The target was a DUF86 domain-containing protein from the Parcubacteria group.

Target sequence: MDGNRVASRAATGKPEGVGKNSLSMEHKLQDKIKKFQHYLRKLLTYAEIPDNELTDPKKEASLLALERLFQLVVDEAIDINTELIQLKANKIPDTYRGTFYELPLIGILDQVFADKISHSVKIRNHIVHEYEDMKMSEVIHHIKDYAEMYKMYIQTIIDKAL

Starting minibinder sequence: SRSELLARIRELNSEEGLEEFLERAQEVAFDAGSPNPDKLFEAIQKEFDLTDEEIEILREAVEAVGGGIAAFDPANEDLWEELLSQ

Predicted structure:
Amino acid sequence: MDGNRVASRAATGKPEGVGKNSLSMEHKLQDKIKKFQHYLRKLLTYAEIPDNELTDPKKEASLLALERLFQLVVDEAIDINTELIQLKANKIPDTYRGTFYELPLIGILDQVFADKISHSVKIRNHIVHEYEDMKMSEVIHHIKDYAEMYKMYIQTIIDKAL
Amino acid sequence: SRSELLARIRELNSEEGLEEFLERAQEVAFDAGSPNPDKLFEAIQKEFDLTDEEIEILREAVEAVGGGIAAFDPANEDLWEELLSQ
Repeated sequence: MDGNRVASRAATGKPEGVGKNSLSMEHKLQDKIKKFQHYLRKLLTYAEIPDNELTDPKKEASLLALERLFQLVVDEAIDINTELIQLKANKIPDTYRGTFYELPLIGILDQVFADKISHSVKIRNHIVHEYEDMKMSEVIHHIKDYAEMYKMYIQTIIDKAL
Repeated sequence: SRSELLARIRELNSEEGLEEFLERAQEVAFDAGSPNPDKLFEAIQKEFDLTDEEIEILREAVEAVGGGIAAFDPANEDLWEELLSQ
């Protein structure tokens, strides 16, 4: 691991135990939830930084960490959704946004909430592909709004899927 | 073997290391548009011109660390360790 990843690594540290072949499907899901909660906690901490500080060029590391943590949260949520749909409906979803749409069908998320939070996938794509059709301030606002929604998401997963 | 896959990755992407491979692979996997492992690994195989044996090795490593799109994140040390463990 080279040194130019130190800030991202420190911000995104991971829990132990994931990756062993002896894990059951239920243990695999529990490990993903643990990783999600870890990333979300860190994301919420960075989301408390004021927008004008996040856009300060001298604080680029904080913005990169915010964006990276958001990407990790969304990607881990997609993986959690996919595992749940496989476990409860014995199918593989067709699309990443579809993984959110199918949770109401198995009784886990409210449909309106699922539709709304699924748009976080679009924000994740804007970050990764560096599209310039959205101002950085708008991207930051969306990240902060979805981070709050992901608090409700994970609590619902824990309450209703486990 | 995994060391042969790693050498192949470095040879294919002479300007890129394993970190850059994982970043590009994550983007390719997400752009495949589906969480279906078959579609995900087919997209990666095509992008990097990997042989059937090479993609099978990669798929086994990814599944060993829990699978899914989040497994490709370069900050995920588990996949790094899995690929380097040979």

All structures and changes in binding described here came from computation, not experiment.

## Mutant 1: S34I/A70S

In the starting binder, the first parent, loop residue Ser34 hydrogen-bonded to the target's Asp94 backbone and, through its own backbone, to Tyr96. Ala70, in another loop, lay against the target's Asp75 and Glu76, its backbone bonded to Asp79.

Introducing S34I/A70S brought a decline in predicted binding. Ser70 added hydrogen bonds to Glu76 and Asp79, but Ile34, lacking a hydroxyl, lost the Asp94 bond. That loss may have outweighed the gains, though neither mutation was tested alone.

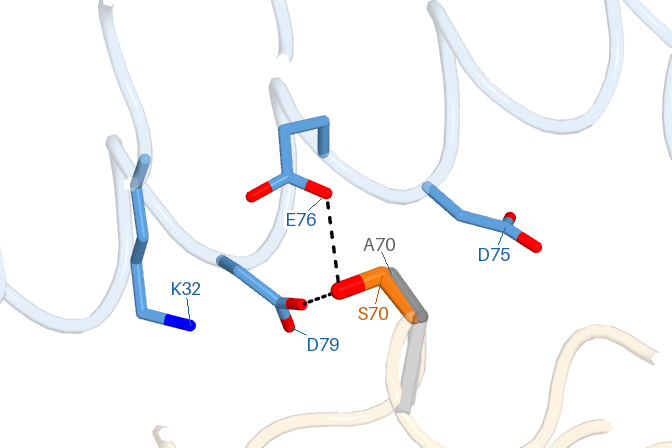
A70S near target Lys32, Asp75, Glu76 and Asp79, with the old side chain gray, the new one orange and target residues blue. The close-ups each come from a single predicted structure, whose polar contacts are dashed; only those that persist from model to model count as bonds in the text.

## Mutant 2: N13S

Asn13, in the binder's first helix, had no lasting contact with the target. Incorporating N13S left predicted affinity about the same. Serine made no steady contact either, and the parent was kept.

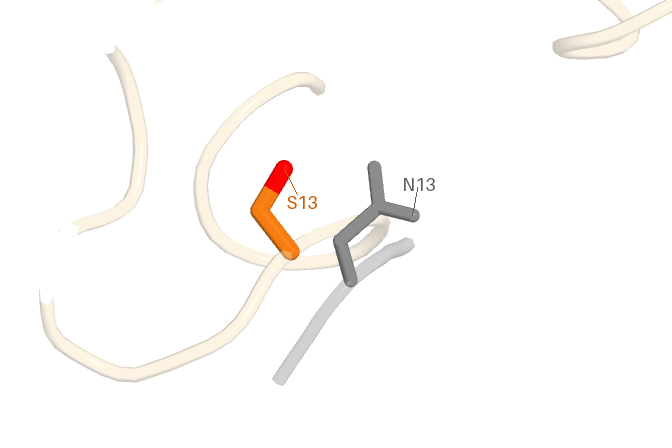
N13S, with no target residue close enough to draw.

## Mutant 3: E27R/P35Y

Glu27, in the binder's second helix, only grazed the target's Val128. Loop residue Pro35 nestled among the target's Thr82, Pro93, Thr95, Tyr96 and Thr99.

Introducing E27R/P35Y greatly decreased predicted affinity, and the binder could not be placed reliably. Tyrosine may have been too bulky for the proline's niche, but the charge reversal could also have contributed.

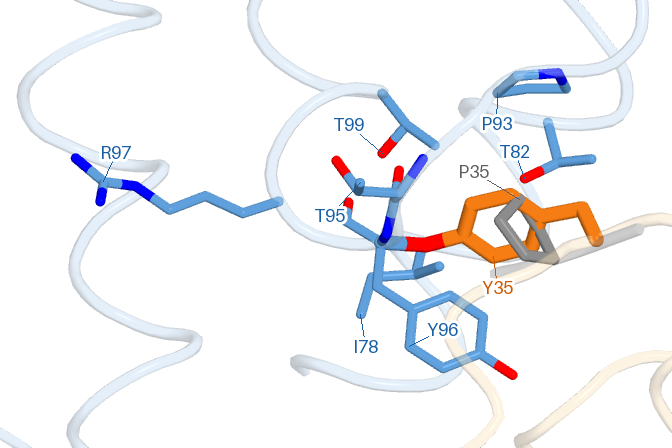
P35Y among target Ile78, Thr82, Pro93, Thr95, Tyr96, Arg97 and Thr99.

## Mutant 4: P35L

Here only Pro35 changed, in its niche between the target's Thr82 and Tyr96. The prediction for P35L was strongly unfavorable.

Leu35 touched only Pro93 and Tyr96 of the target, and the binder's Ser34 lost its bond to Asp94. Proline's compact ring restricts the backbone, so it probably both fitted the niche and positioned its neighbor. Being hydrophobic was evidently not enough.

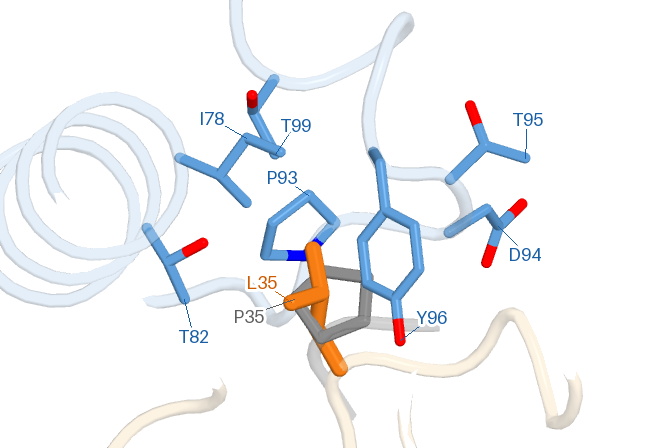
P35L beside target Ile78, Thr82, Pro93, Asp94, Thr95, Tyr96 and Thr99.

## Mutant 5: A70R/D73V

The binder's Ala70 rested on the target's Asp75 and Glu76. Asp73, also in a loop, touched the target's Leu72 and formed a salt bridge with Arg68.

With A70R/D73V came a steep decline in predicted binding and no dependable model of the complex. Arginine might seem suited to an acidic patch, but perhaps lacked room. Valine also removed the charge needed for the salt bridge, so the cause remained unresolved.

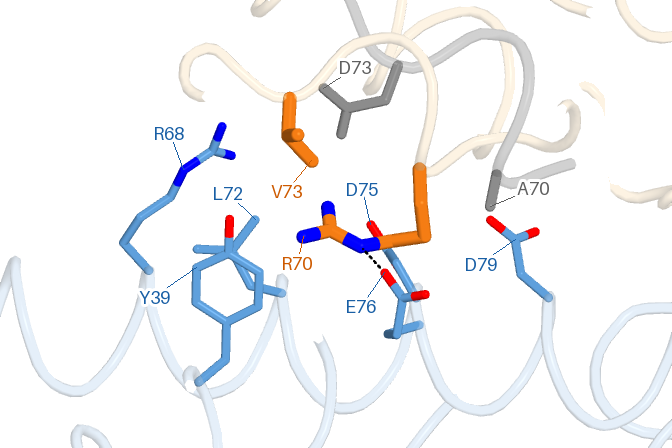
A70R/D73V near target Tyr39, Arg68, Leu72, Asp75, Glu76 and Asp79.

## Mutant 6: D31R

Asp31, in the binder's second helix, hydrogen-bonded to the target's His129. Incorporating D31R sharply reduced predicted affinity, leaving the binder's placement uncertain. A long, positive side chain probably suited this spot poorly, though size and charge could not be told apart.

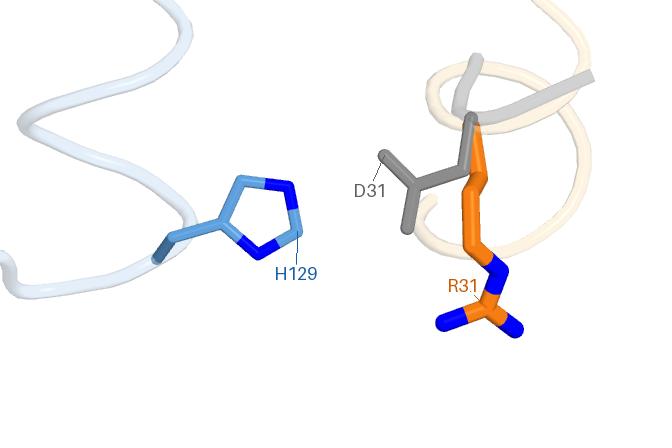
D31R near target His129, with the mutant laid onto the parent's pose.

## Mutant 7: D78P

Asp78, in the binder's fifth helix, formed salt bridges with the target's Lys14 and Lys35. Introducing D78P left predicted affinity essentially unchanged, and the parent was retained.

Proline made no persistent target contact. The salt bridges therefore seemed dispensable, as they often are when water competes for the charges.

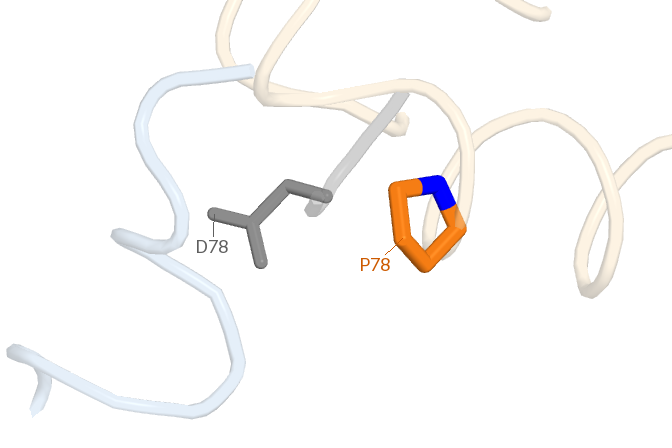
D78P, with the old binder laid onto the new pose and no target residue close enough to draw.

## Mutant 8: Q26S

Gln26, in the binder's second helix, hydrogen-bonded to the target's Gln71. Q26S was computed to be favorable, and this mutant became the parent.

Ser26 only brushed the target's Gln71 and Arg124, while the binder's Asp73 and Asp78 lost their salt bridges to Arg68 and Lys35, respectively. These contacts did not explain the gain. Possibly the shorter side chain let the helix settle more comfortably.

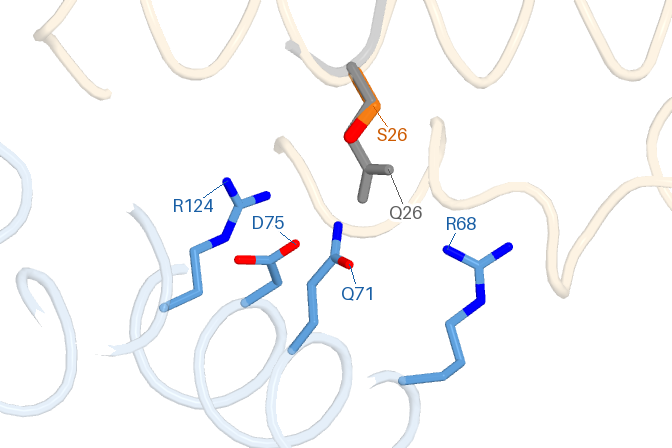
Q26S near target Arg68, Gln71, Asp75 and Arg124.

## Mutant 9: P35L

In the Q26S parent, Pro35 sat against the target's Thr82, Pro93, Thr95 and Tyr96. Introducing P35L here produced a large drop in predicted binding.

Leucine again reached only Pro93 and Tyr96, and the binder's Ser34 lost its bonds to both Asp94 and Tyr96. The repeated disturbance next door suggested that proline shaped the loop.

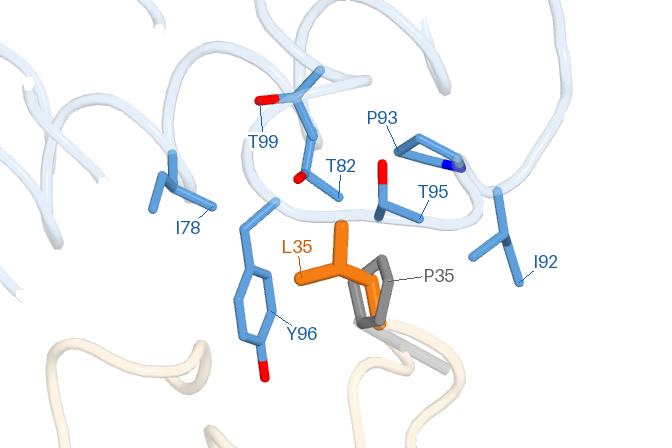
P35L near target Ile78, Thr82, Ile92, Pro93, Thr95, Tyr96 and Thr99, with the old binder laid onto the new pose.

## Mutant 10: E27R

In this parent, Glu27 lay against the target's Val128 and His129 and hydrogen-bonded to the histidine. Incorporating E27R reduced predicted affinity.

Arg27 kept only the Val128 contact. A carboxylate can accept a hydrogen bond from histidine, whereas arginine is a donor and was probably the poorer partner.

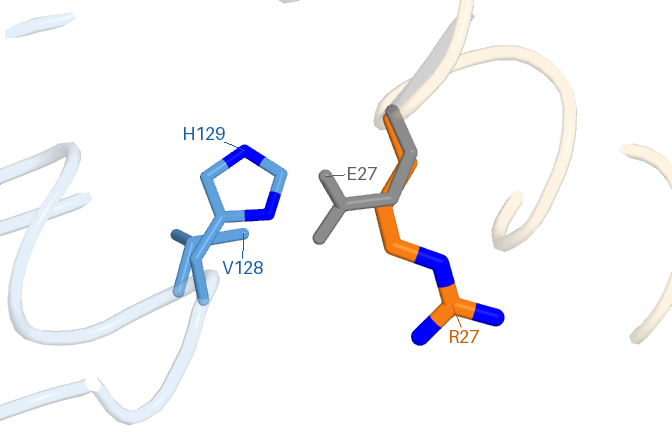
E27R beside target Val128 and His129.

## Mutant 11: E63L/A70I

Glu63, in the binder's fourth helix, formed a salt bridge with the target's Lys28, while Ala70 touched Asp75 and Glu76 and bonded to Asp79 through its backbone.

Introducing E63L/A70I decreased predicted affinity. Leu63 made no steady target contact. Ile70 kept the backbone bond and extended its packing to Leu72 and Asp79, and the binder's Asp73 regained its salt bridge to Arg68. Losing the Lys28 pairing or covering acidic groups with hydrocarbon could each have outweighed these additions.

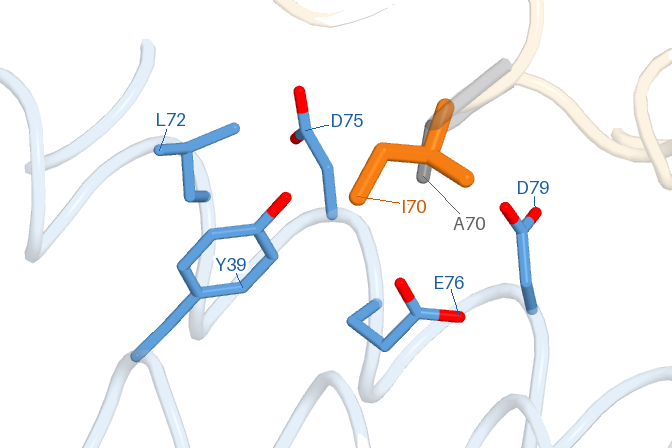
A70I near target Tyr39, Leu72, Asp75, Glu76 and Asp79.

## Mutant 12: P35L/I69L

The binder's Pro35 and Ile69 both touched the target's Tyr96. Ile69, a loop residue, also lay against Asp75 and Ile78, with a backbone bond to Asp79.

P35L/I69L was predicted to be highly unfavorable, and no convincing arrangement of the two proteins emerged. P35L alone had already been very costly, so this said little about leucine at position 69.

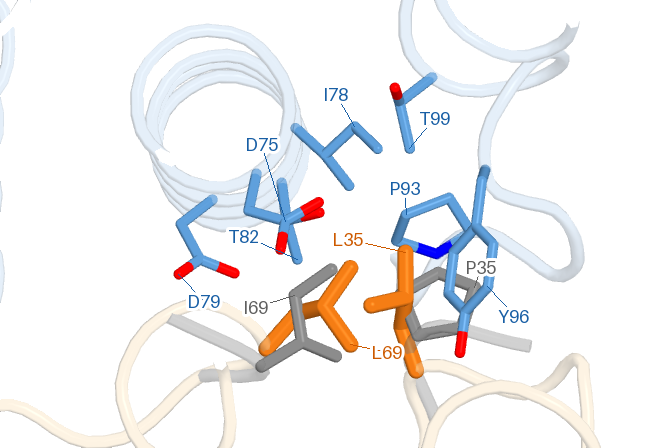
P35L/I69L among target Asp75, Ile78, Asp79, Thr82, Pro93, Tyr96 and Thr99.

## Mutant 13: E27K

The parent's Glu27 contacted the target's Val128 and hydrogen-bonded to His129. With E27K, modelled binding declined.

Lysine, like arginine, retained Val128 but lost His129. Two different positive side chains behaving alike suggested a preference for the acid, perhaps reinforced by the target's Arg124 in the same region.

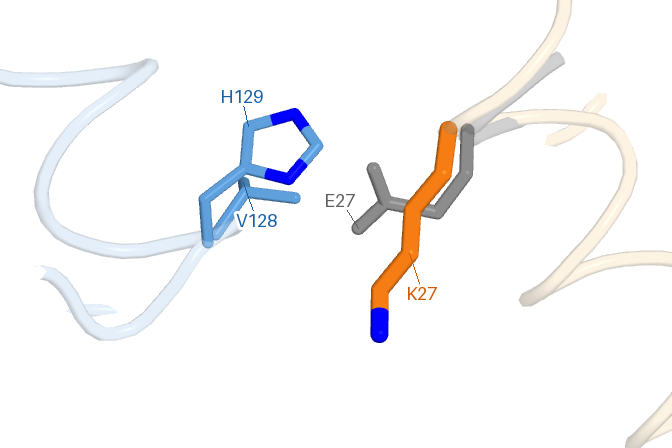
E27K beside target Val128 and His129.

## Mutant 14: A29W/I69Y

Ala29, in the binder's second helix, hydrogen-bonded through its backbone to the target's Tyr96. Ile69 packed against that same tyrosine, Asp75 and Ile78.

Incorporating A29W/I69Y cut predicted affinity drastically, and the complex could not be modelled with confidence. Two large aromatic side chains probably overcrowded the area around Tyr96, although either might have sufficed.

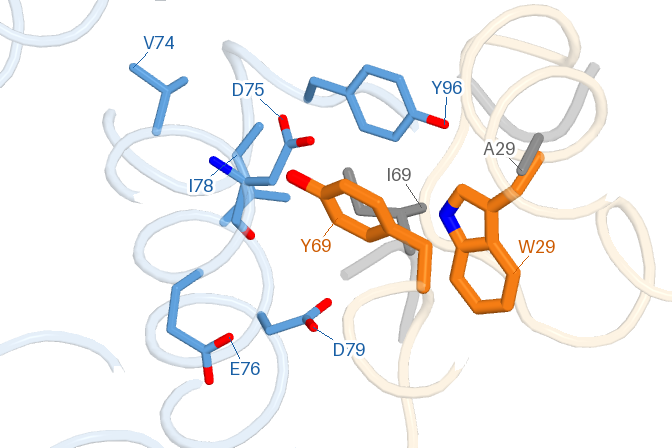
A29W/I69Y near target Val74, Asp75, Glu76, Ile78, Asp79 and Tyr96.

## Mutant 15: G33L

Gly33, in the binder loop leading to Pro35, made only glancing contact with the target's Asp94, Thr95 and Tyr96. Introducing G33L greatly lowered predicted affinity and left no trustworthy pose.

Glycine allows close approaches and backbone angles that other residues resist. Leucine may have denied the loop either, showing how a lightly touching residue could still matter.

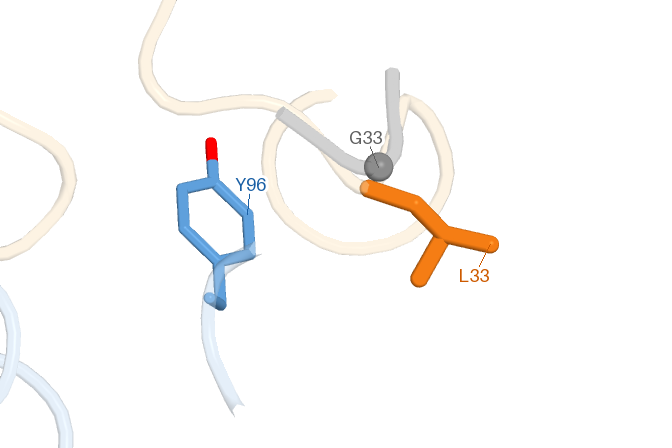
G33L beside target Tyr96.

## Mutant 16: F30Y/A32V

Phe30, in the binder's second helix, packed against the target's Ile78, Tyr96, Val121, Arg124 and Asn125. Ala32, in the same helix, had no regular target contact.

The prediction for F30Y/A32V was favorable, and this mutant, still carrying Q26S, became the parent. Tyr30 gave up Ile78 and Val121 but kept the other packing and hydrogen-bonded to Asp75 and Arg124. Elsewhere, the binder's Ser26 gained a hydrogen bond to Arg124 and Gly33 a backbone-to-backbone bond with Tyr96, while Asp31 lost its bond to His129.

Tyrosine plausibly suited this partly polar site by adding a hydroxyl to the ring. Val32 stayed out of contact, but an indirect contribution from it could not be excluded.

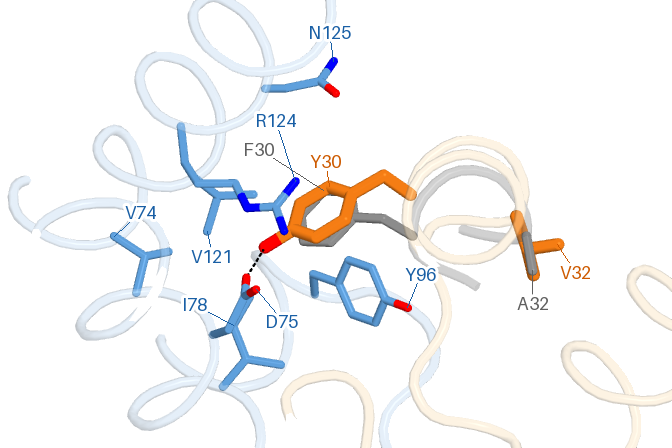
F30Y/A32V near target Val74, Asp75, Ile78, Tyr96, Val121, Arg124 and Asn125.

## Mutant 17: P35L/I69L

In the new parent, Pro35 still occupied its niche beside the target's Tyr96, and Ile69 still lay on Asp75, Ile78 and Tyr96.

Introducing P35L/I69L caused a severe decline in predicted binding, again without a reliable pose. The parent's added hydrogen bonds apparently could not compensate, and losing proline remained the likeliest cause.

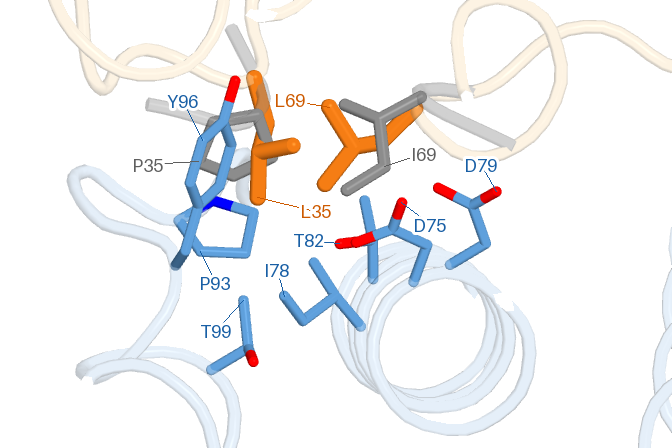
P35L/I69L among target Asp75, Ile78, Asp79, Thr82, Pro93, Tyr96 and Thr99.

## Mutant 18: E27R/V65N

The parent's Glu27 now rested on the target's His129 without a hydrogen bond. Val65, in the binder's fourth helix, skimmed the target's Lys35.

Incorporating E27R/V65N reduced predicted affinity. Both new residues kept these contacts, and the binder's Asp31 regained its bond to His129, so the contacts did not explain the decline. It fitted the earlier dislike of positive charge at position 27, though V65N may have contributed.

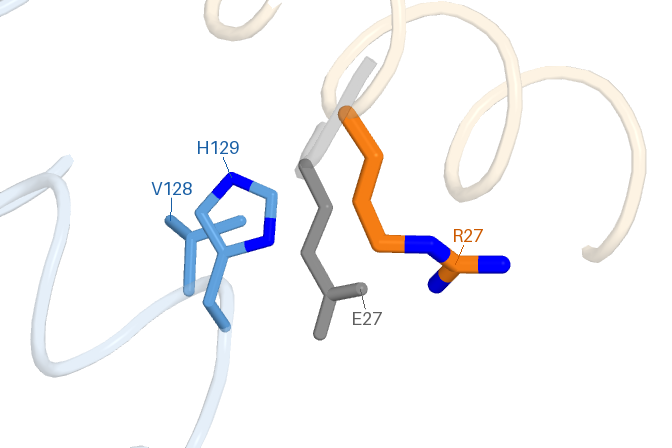
E27R beside target Val128 and His129.

## What the predictions favored

The best design was mutant 16, carrying Q26S/F30Y/A32V, with a confidently modelled interface and far better predicted binding than the starting binder.

Final sequence: SRSELLARIRELNSEEGLEEFLERASEVAYDVGSPNPDKLFEAIQKEFDLTDEEIEILREAVEAVGGGIAAFDPANEDLWEELLSQ

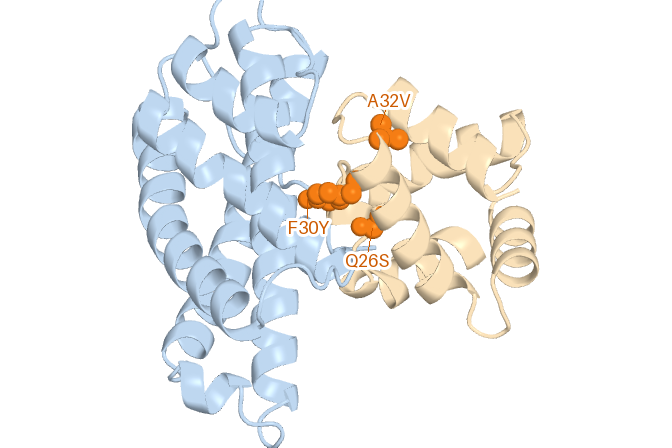
The final complex, with the target pale blue, the binder pale orange and side chains differing from the start as orange spheres.

The predictions favored a close fit around the target's Tyr96, which binder positions 29, 30, 33, 35 and 69 all contacted. The clearest preferences were glycine at 33 and proline at 35. The best design also kept Ser34, whose hydroxyl could reach the target's Asp94 backbone, along with a small Ala29, a hydrophobic Ile69 and a small Ala70. Those residues were only changed in pairs, so their individual importance was less certain. The backbones of Ile69 and Ala70 bonded to the target's Asp79, and those of the untested Gly66 and Gly67 to Lys32.

Along the binder's second helix, the predictions favored a short serine at 26 and, in company with Val32, tyrosine at 30 to link the target's Asp75 and Arg124. Near the target's His129, they preferred the acids at 27 and 31 to the positive replacements tried. The binder's Asn13 and Asp78 tolerated their substitutions, while Glu63 kept a salt bridge to the target's Lys28 whose value was never isolated. The changes to avoid were replacing Gly33 or Pro35, adding positive charge at 27 or 31, and probably adding bulk at 29, 69 or 70.